Side-chain replacements in a nanobody against an ASCH domain protein

The surface that the nanobody covered on its target, an ASCH domain-containing protein from Pseudomonadota, ran across several strands, the adjoining loops and part of a helix. It combined aromatic and aliphatic side chains with charged groups of both signs.

Target sequence: MIHRLKILPEYFEAVKQKVKRAEFRKNDRDFKVGDLLLLEEYDKTNNQYTGRFILVRITHVTDLADWAAGYVMLSIDNLSSGKALRVTKSNER

Starting nanobody: QLQLVESGGGLVQAGGSMRLSCAASRNIAFALVGWHRQAPGKQRELVAKIYFDYIDYADSVKGRFTISRDNTKNTVYLQMNSLKVEDTAVYYCAAFDPMVLKKYWGQGTQVTVSS

Co-folded model of the target and the binder:
């Protein structure tokens, strides 16, 4: 399973440099070990994706209900990164 | 091993302010850090948490408490304003390190709010 998630530019860089090695997310997608996260850099000021991405694998799912109901900590391992060429129309997808 | 030492607790009048510190024995920038409290006869509850830019609070303290961190000092703070008698508790610092999957707890600091 591949999950697409937005990531702000400062945290994108931290993940790319392996400084930030986990994602704290609402478990609204039933994340499982072995699933992939496509972390897509999102410019919140301009409400658009920059085109940069990092593909990571979930290596562990920690239930943190006692810290935040419905949230998990997703330990991650970087697989690849790049900048996508835009191949779809602007309102998609 | 990671050690967490809380400080800054004590006696304060209702309406007053107090700042707690949680000093870590090494870098905790990568950890989920939280402040928990336990009042006499009650279960321990999470009060505030911080992980990178994710910050959240228990409803009972929103608008009054602020969590922050100084990674150059390996320290996480809890600024407590507009204190109420019901905030009286032992306050514990806790950290979860997702790289080694371990939780760490401090020994606690007493906060007593008098009316």
């Amino acid at each position: 399973m591949i999950h697409r998630l937005k990531i702000l530019p400062e945290y994108f860089e931290a993940v790319k440099q392996k400084v930030k090695r986990a994602e704290f997310r609402k478990n609204d997608r039933d994340f499982k070990v072995g699933d992939l996260l496509l972390l897509e850099e999102y410019d919140k000021t301009n409400n658009q994706y920059t085109g940069r991405f990092i593909l990571v694998r979930i290596t562990h799912v920690t239930d943190l209900a006692d810290w935040a109901a419905g949230y998990v900590m997703l330990s991650i391992d970087n697989l690849s990164s790049g900048k996508a060429l835009r191949v779809t129309k602007s309102n998609e997808r | 091993q990671l050690q967490l030492v809380e400080s800054g607790g004590g006696l304060v009048q209702a309406g007053g302010s107090m700042r707690l510190s949680c000093a870590a024995s090494r870098n905790i920038a990568f950890a989920l850090v939280g402040w928990h409290r336990q009042a006499p006869g009650k279960q321990r509850e999470l009060v505030a948490k911080i992980y990178f830019d994710y910050i959240d609070y228990a409803d009972s303290v929103k608008g009054r408490f602020t969590i922050s961190r100084d990674n150059t000092k390996n320290t996480v703070y809890l600024q407590m304003n507009s204190l109420k008698v019901e905030d009286t508790a032992v306050y514990y610092c806790a950290a979860f390190d997702p790289m080694v999957l371990k939780k760490y707890w401090g020994q606690g600091t007493q906060v007593t709010v008098s009316s």

Each round applied one or two replacements to the baseline, meaning the highest-ranked design up to that point. All structures were computer models, and the effects on binding were predicted from their interfaces rather than measured. Residues are numbered sequentially along each chain, not by an antibody scheme, and CDR1 to CDR3 denote the nanobody's three recognition loops.

1. Leu32Tyr + Asp53Ile ranked far lower than the starting design. In the baseline, Leu32 of CDR1 lay against the target's Trp67 and Met73, while Asp53 of CDR2 touched target Tyr11. The variant could not be placed reliably on the target. A bulky phenol may have crowded the space that leucine occupied, but the effects of the two replacements could not be separated.

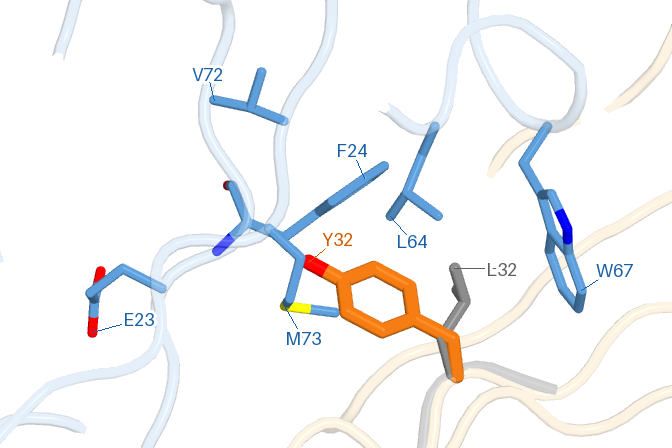
Leu32Tyr is overlaid on the baseline pose, with the old side chain in gray, the new one in orange and target residues, including Phe24, Trp67 and Met73, in blue. Each close-up shows one of several predicted models, with close polar atoms joined by dashes; a bond that most other predictions lack is treated as absent in the text.

2. Gly34Lys was predicted to destabilize the complex. This CDR1 glycine had only grazed target Trp67, and with lysine the model gave no dependable binding arrangement. A long, charged side chain was probably hard to accommodate beside the indole ring, where there had been no side chain at all.

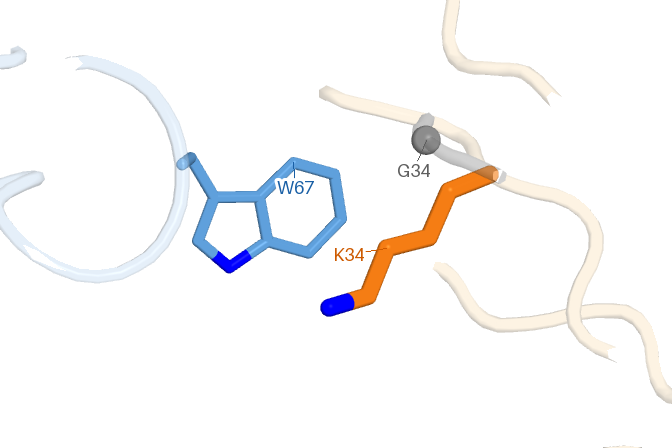
Gly34Lys is shown beside target Trp67.

3. Ala94Phe + Phe96Asn ranked much lower. Both positions lay in CDR3, where Ala94 had met target Trp67 and Phe96 had covered target Thr62, Leu64 and Met73. The pair added bulk at a small position and put a short, polar amide at a large hydrophobic one. Either change could have accounted for the variant's uncertain placement.

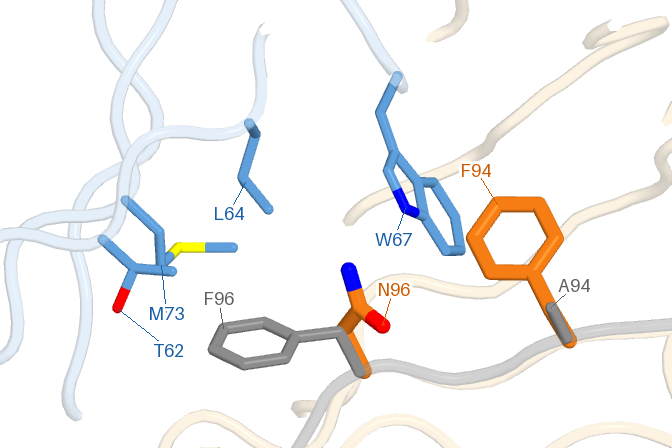
Ala94Phe + Phe96Asn is overlaid on the baseline pose, with target Thr62, Leu64, Trp67 and Met73.

4. Phe30Val left the ranking essentially unchanged, and the baseline was kept. The CDR1 phenylalanine had rested on target Val19, which the shorter valine scarcely reached. That contact therefore appeared to contribute little to the predicted stability.

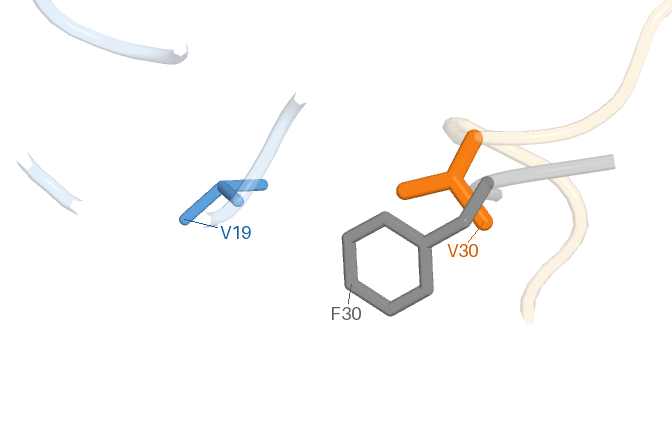
Phe30Val is shown next to target Val19.

5. With Phe30Leu + Phe96Gln, the design ranked lower. The two rings had contacted the target at Val19 and at Thr62, Leu64 and Met73, respectively, and no clear pose emerged without them. Since position 30 had tolerated a smaller side chain, the polar glutamine at 96 was the likelier cause, although it was not tested alone.

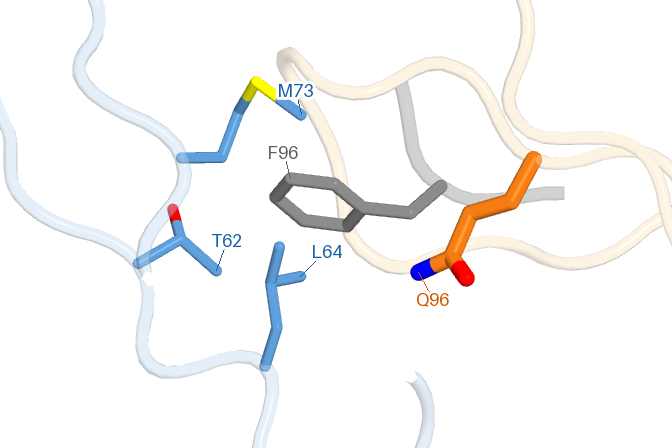
Phe96Gln is shown with target Thr62, Leu64 and Met73.

6. Phe96Leu was predicted to destabilize the complex severely. Leucine preserved the hydrophobic character of the position, yet the nanobody's orientation became uncertain. This single replacement suggested that the patch formed by target Thr62, Leu64 and Met73 needed the reach and flat face of an aromatic ring.

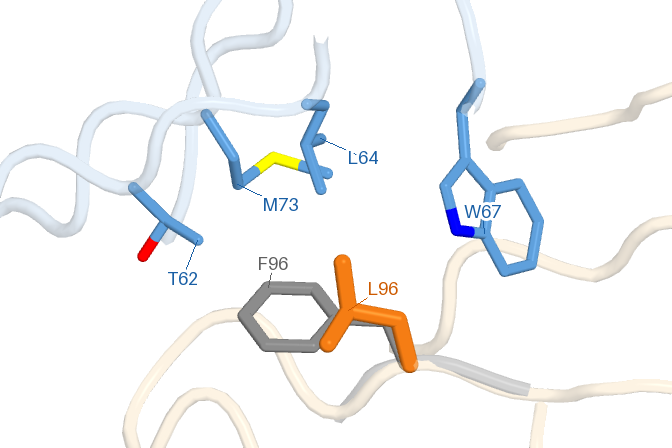
Phe96Leu is superimposed on the baseline pose among target Thr62, Leu64, Trp67 and Met73.

7. Tyr51Leu ranked far below the baseline. Tyr51 of CDR2 had played two roles, packing against the target's Ala22, Phe24 and Met73 and forming a hydrogen bond to the backbone of that alanine. Leucine offered neither a ring nor a hydroxyl, and the variant had no trustworthy pose. The round did not show which loss mattered more.

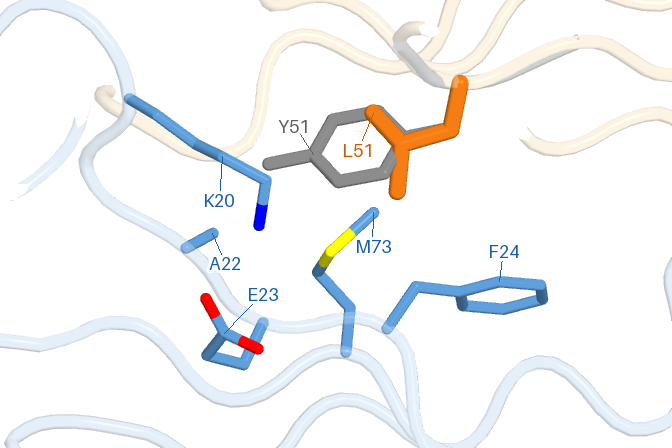
Tyr51Leu is overlaid on the baseline pose near target Ala22, Phe24 and Met73.

8. Asp53Gly was predicted to stabilize the complex and became part of the baseline. Aspartate had simply leaned on target Tyr11, a helix residue, whereas glycine made a hydrogen bond to it through its own backbone. Removing the side chain may have let CDR2 adopt a more favorable conformation, or avoided the cost of partly shielding a carboxylate from water.

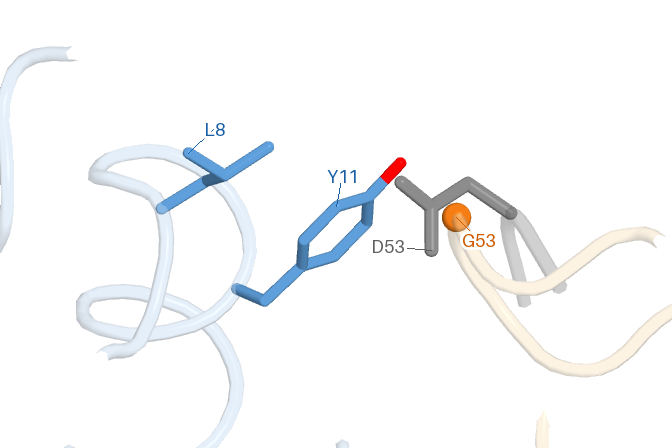
Asp53Gly is shown with target Leu8 and Tyr11.

9. Ala94Gly + Phe96Met ranked far lower than the new baseline. Glycine nearly lost touch with target Trp67. Methionine kept target Met73 and reached Trp67, but gave up Thr62 and Leu64. Elsewhere, nanobody Tyr54 gained a hydrogen bond to target Tyr71, and nanobody Lys103 and Trp105 came against Trp67. These additions apparently could not make up for the original CDR3 packing.

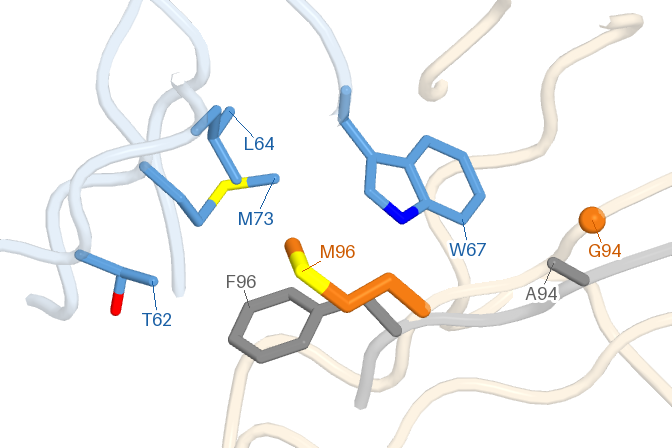
Ala94Gly + Phe96Met appears with target Thr62, Leu64, Trp67 and Met73.

10. For Tyr51Phe, the prediction was a large destabilization. Phenylalanine retained the ring that had lain against target Ala22, Phe24 and Met73, but the complex could no longer be modelled with confidence. Because only the hydroxyl had been removed, its hydrogen bond to the Ala22 backbone was probably a key interaction. That reading also fitted the leucine variant in round 7.

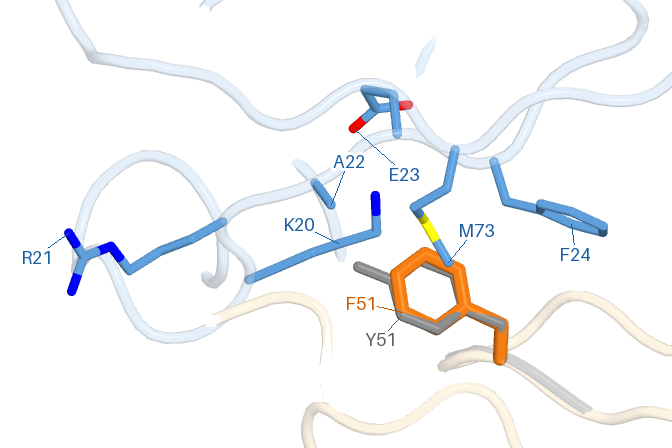
Tyr51Phe is superimposed on the baseline pose beside target Lys20 to Phe24 and Met73.

11. Phe52Tyr ranked lower. The CDR2 phenylalanine had contacted target Tyr11, Val19 and Lys20. Tyrosine let go of Val19, and the neighboring nanobody residue Tyr51 lost its packing against target Ala22. The added hydroxyl may have suited this partly nonpolar site poorly, shifting the ring and its neighbor.

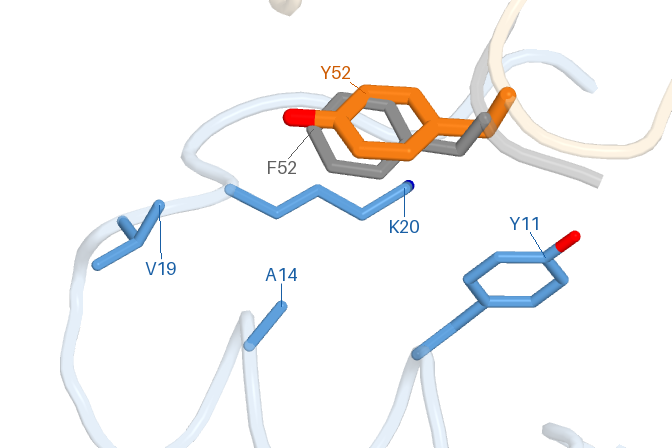
Phe52Tyr is shown among target Tyr11, Ala14, Val19 and Lys20.

12. Pro98Leu was predicted to destabilize the complex greatly. Pro98 had sat against target Ala22 and Met73, with a hydrogen bond from its backbone to target Ser75. The leucine variant had no well-defined placement. Proline restricts backbone rotation, so the replacement may have loosened CDR3 as well as introducing a side chain too large for the site.

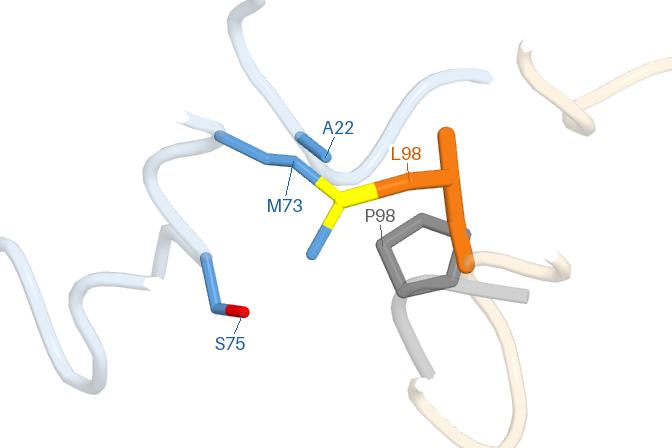
Pro98Leu is shown with target Ala22, Met73 and Ser75.

13. Tyr54Phe ranked about level with the baseline and was not carried forward. Both rings at this CDR2 position lay against target Phe24 and Tyr71. The hydroxyl thus seemed dispensable here, in contrast to the one at nanobody position 51, which had a backbone partner on the target.

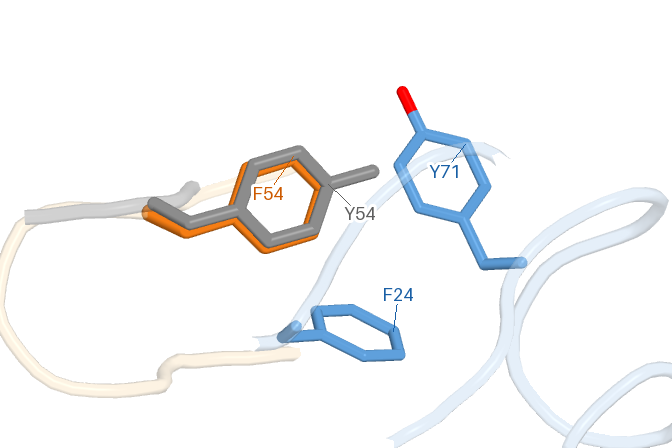
Tyr54Phe appears beside target Phe24 and Tyr71.

14. Leu32Met + Phe52Tyr lowered the ranking. Methionine kept leucine's contacts with target Phe24, Trp67 and Met73 and extended to Leu64. As in round 11, however, nanobody Tyr52 lost target Val19, and nanobody Tyr51 no longer packed against target Ala22. The tyrosine could have explained the result by itself, leaving the value of methionine unresolved.

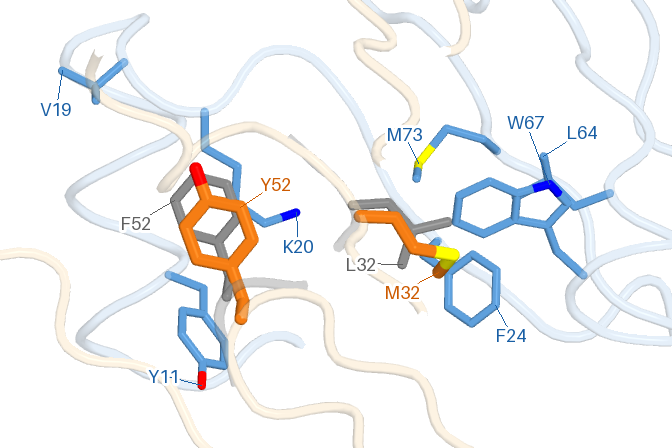
Leu32Met + Phe52Tyr is shown with target residues including Tyr11, Val19, Leu64 and Trp67.

15. Ala94Met + Leu101Asn ranked much lower. Methionine still touched target Trp67, but asparagine did not maintain the contact that leucine had made with target His60, and nanobody Phe96 parted from target Leu64. Extra bulk at 94 may have displaced CDR3, or the polar residue at 101 may have released one of its supports.

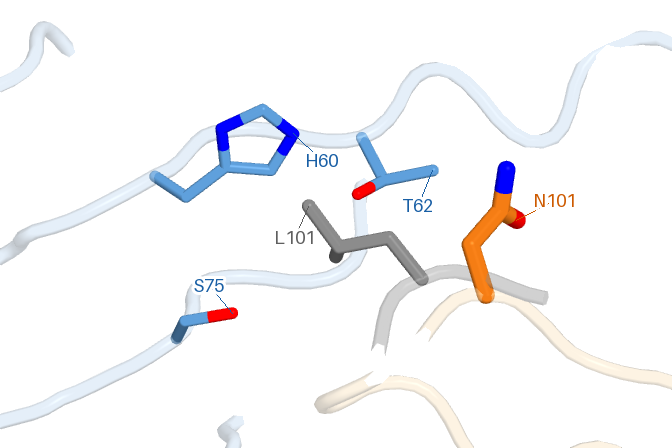
Leu101Asn is shown near target His60, Thr62 and Ser75.

16. Phe52Trp ranked higher and joined Gly53 in the baseline. The indole preserved the contacts with target Tyr11, Val19 and Lys20 and also reached Ala14 in the helix. A broader, mostly nonpolar ring probably filled this site better than phenylalanine or tyrosine did. The gain came despite the loss of the hydrogen bond from the backbone of nanobody Pro98 to target Ser75.

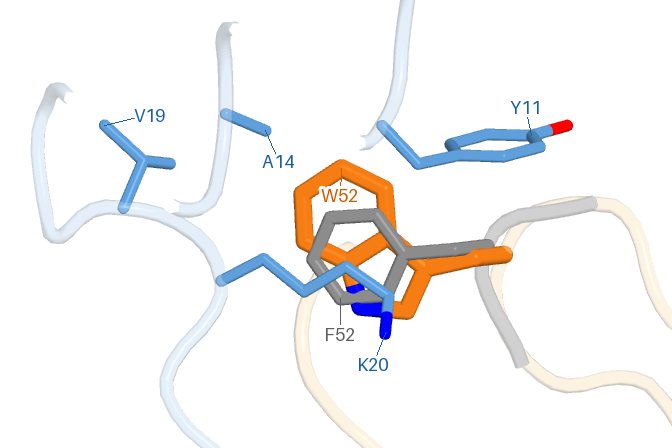
Phe52Trp is shown among target Tyr11, Ala14, Val19 and Lys20.

17. Tyr54Glu + Met99Asp was predicted to stabilize the complex, and both replacements were carried forward. Position 54 exchanged its contact with target Phe24 for one with Tyr11. In CDR3, methionine had merely rested against target Arg21, whereas aspartate formed a salt bridge with it. His36 of the nanobody framework also gained contact with target Trp67. The new charge pair was a plausible source of the improvement, but neither replacement was tested alone.

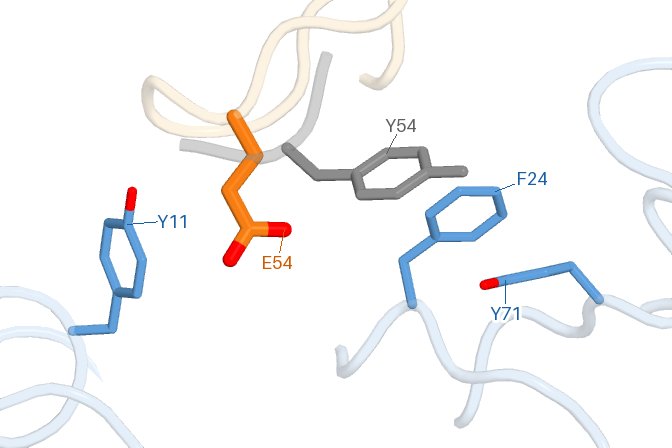
Tyr54Glu appears with target Tyr11, Phe24 and Tyr71.

18. Glu54Arg ranked lower, so glutamate stayed. Arginine left target Tyr11 to lie against Phe24 and form a hydrogen bond to its backbone, but this brought a positive charge close to target Arg25. Repulsion between the two arginines may have outweighed the new interactions.

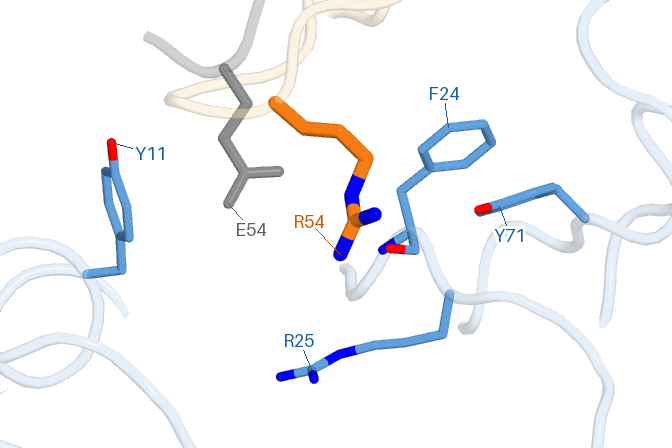
Glu54Arg appears with target Tyr11, Phe24, Arg25 and Tyr71.

19. Ala31Val + Gly53Asp was predicted to destabilize the complex strongly. Neither residue at CDR1 position 31 made a persistent contact. Aspartate formed a hydrogen bond to target Tyr11, which glycine only brushed in this baseline, and nanobody Phe30 gained contact with target Val19. The contacts therefore did not explain the decline. It agreed with the preference for glycine in round 8, although valine may also have contributed.

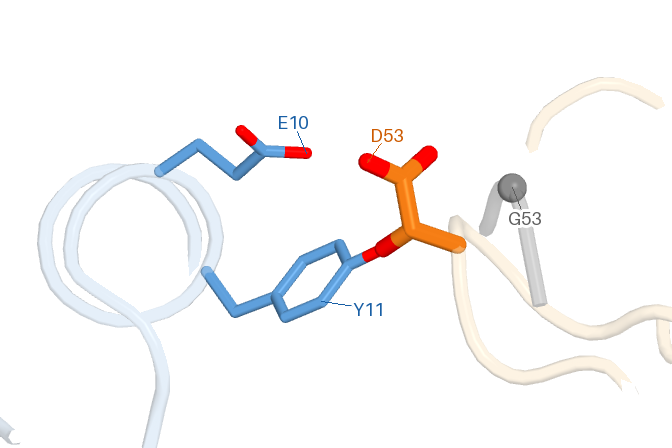
Gly53Asp is shown beside target Glu10 and Tyr11.

The best design overall was the variant from round 17. It carried Phe52Trp + Asp53Gly + Tyr54Glu + Met99Asp, ranked far higher than the starting nanobody and had a confidently modelled interface.

Final nanobody: QLQLVESGGGLVQAGGSMRLSCAASRNIAFALVGWHRQAPGKQRELVAKIYWGEIDYADSVKGRFTISRDNTKNTVYLQMNSLKVEDTAVYYCAAFDPDVLKKYWGQGTQVTVSS

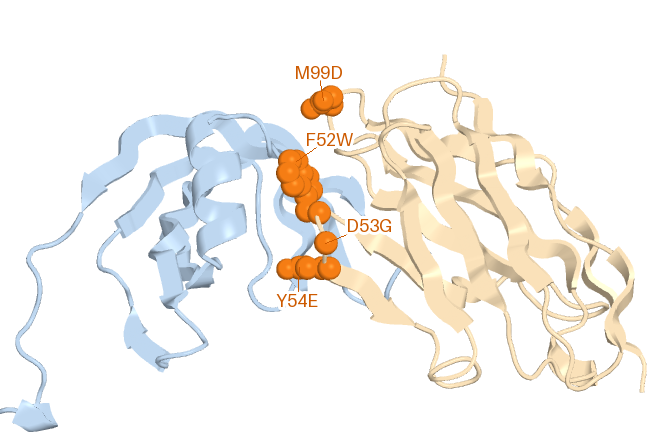
The whole final complex is shown with the target in pale blue, the nanobody in pale orange and the side chains that differ from the start as orange spheres.

Taken together, the predictions favored a binder that covered the hydrophobic surface around target Met73 with closely fitting side chains. These were a tyrosine at 51, whose hydroxyl could reach the backbone of target Ala22, a phenylalanine at 96 over target Thr62, Leu64 and Met73, and a proline at 98. Beside target Trp67, they favored keeping the nanobody's Leu32 and its small Gly34 and Ala94, although positions 32 and 94 were changed only in pairs.

Around this center, the preferred nanobody had tryptophan at 52 against the target helix, glycine at 53 and, as a pair, acidic residues at 54 and 99, the latter facing target Arg21. It also retained Leu101 against target His60 and a salt bridge from Lys103 to target Asp66, while position 30 tolerated a smaller side chain. The predictions argued against removing the hydroxyl at 51 or adding one at 52, giving up the ring at 96 or the proline at 98, placing lysine at 34, and bringing a positive charge near target Arg25.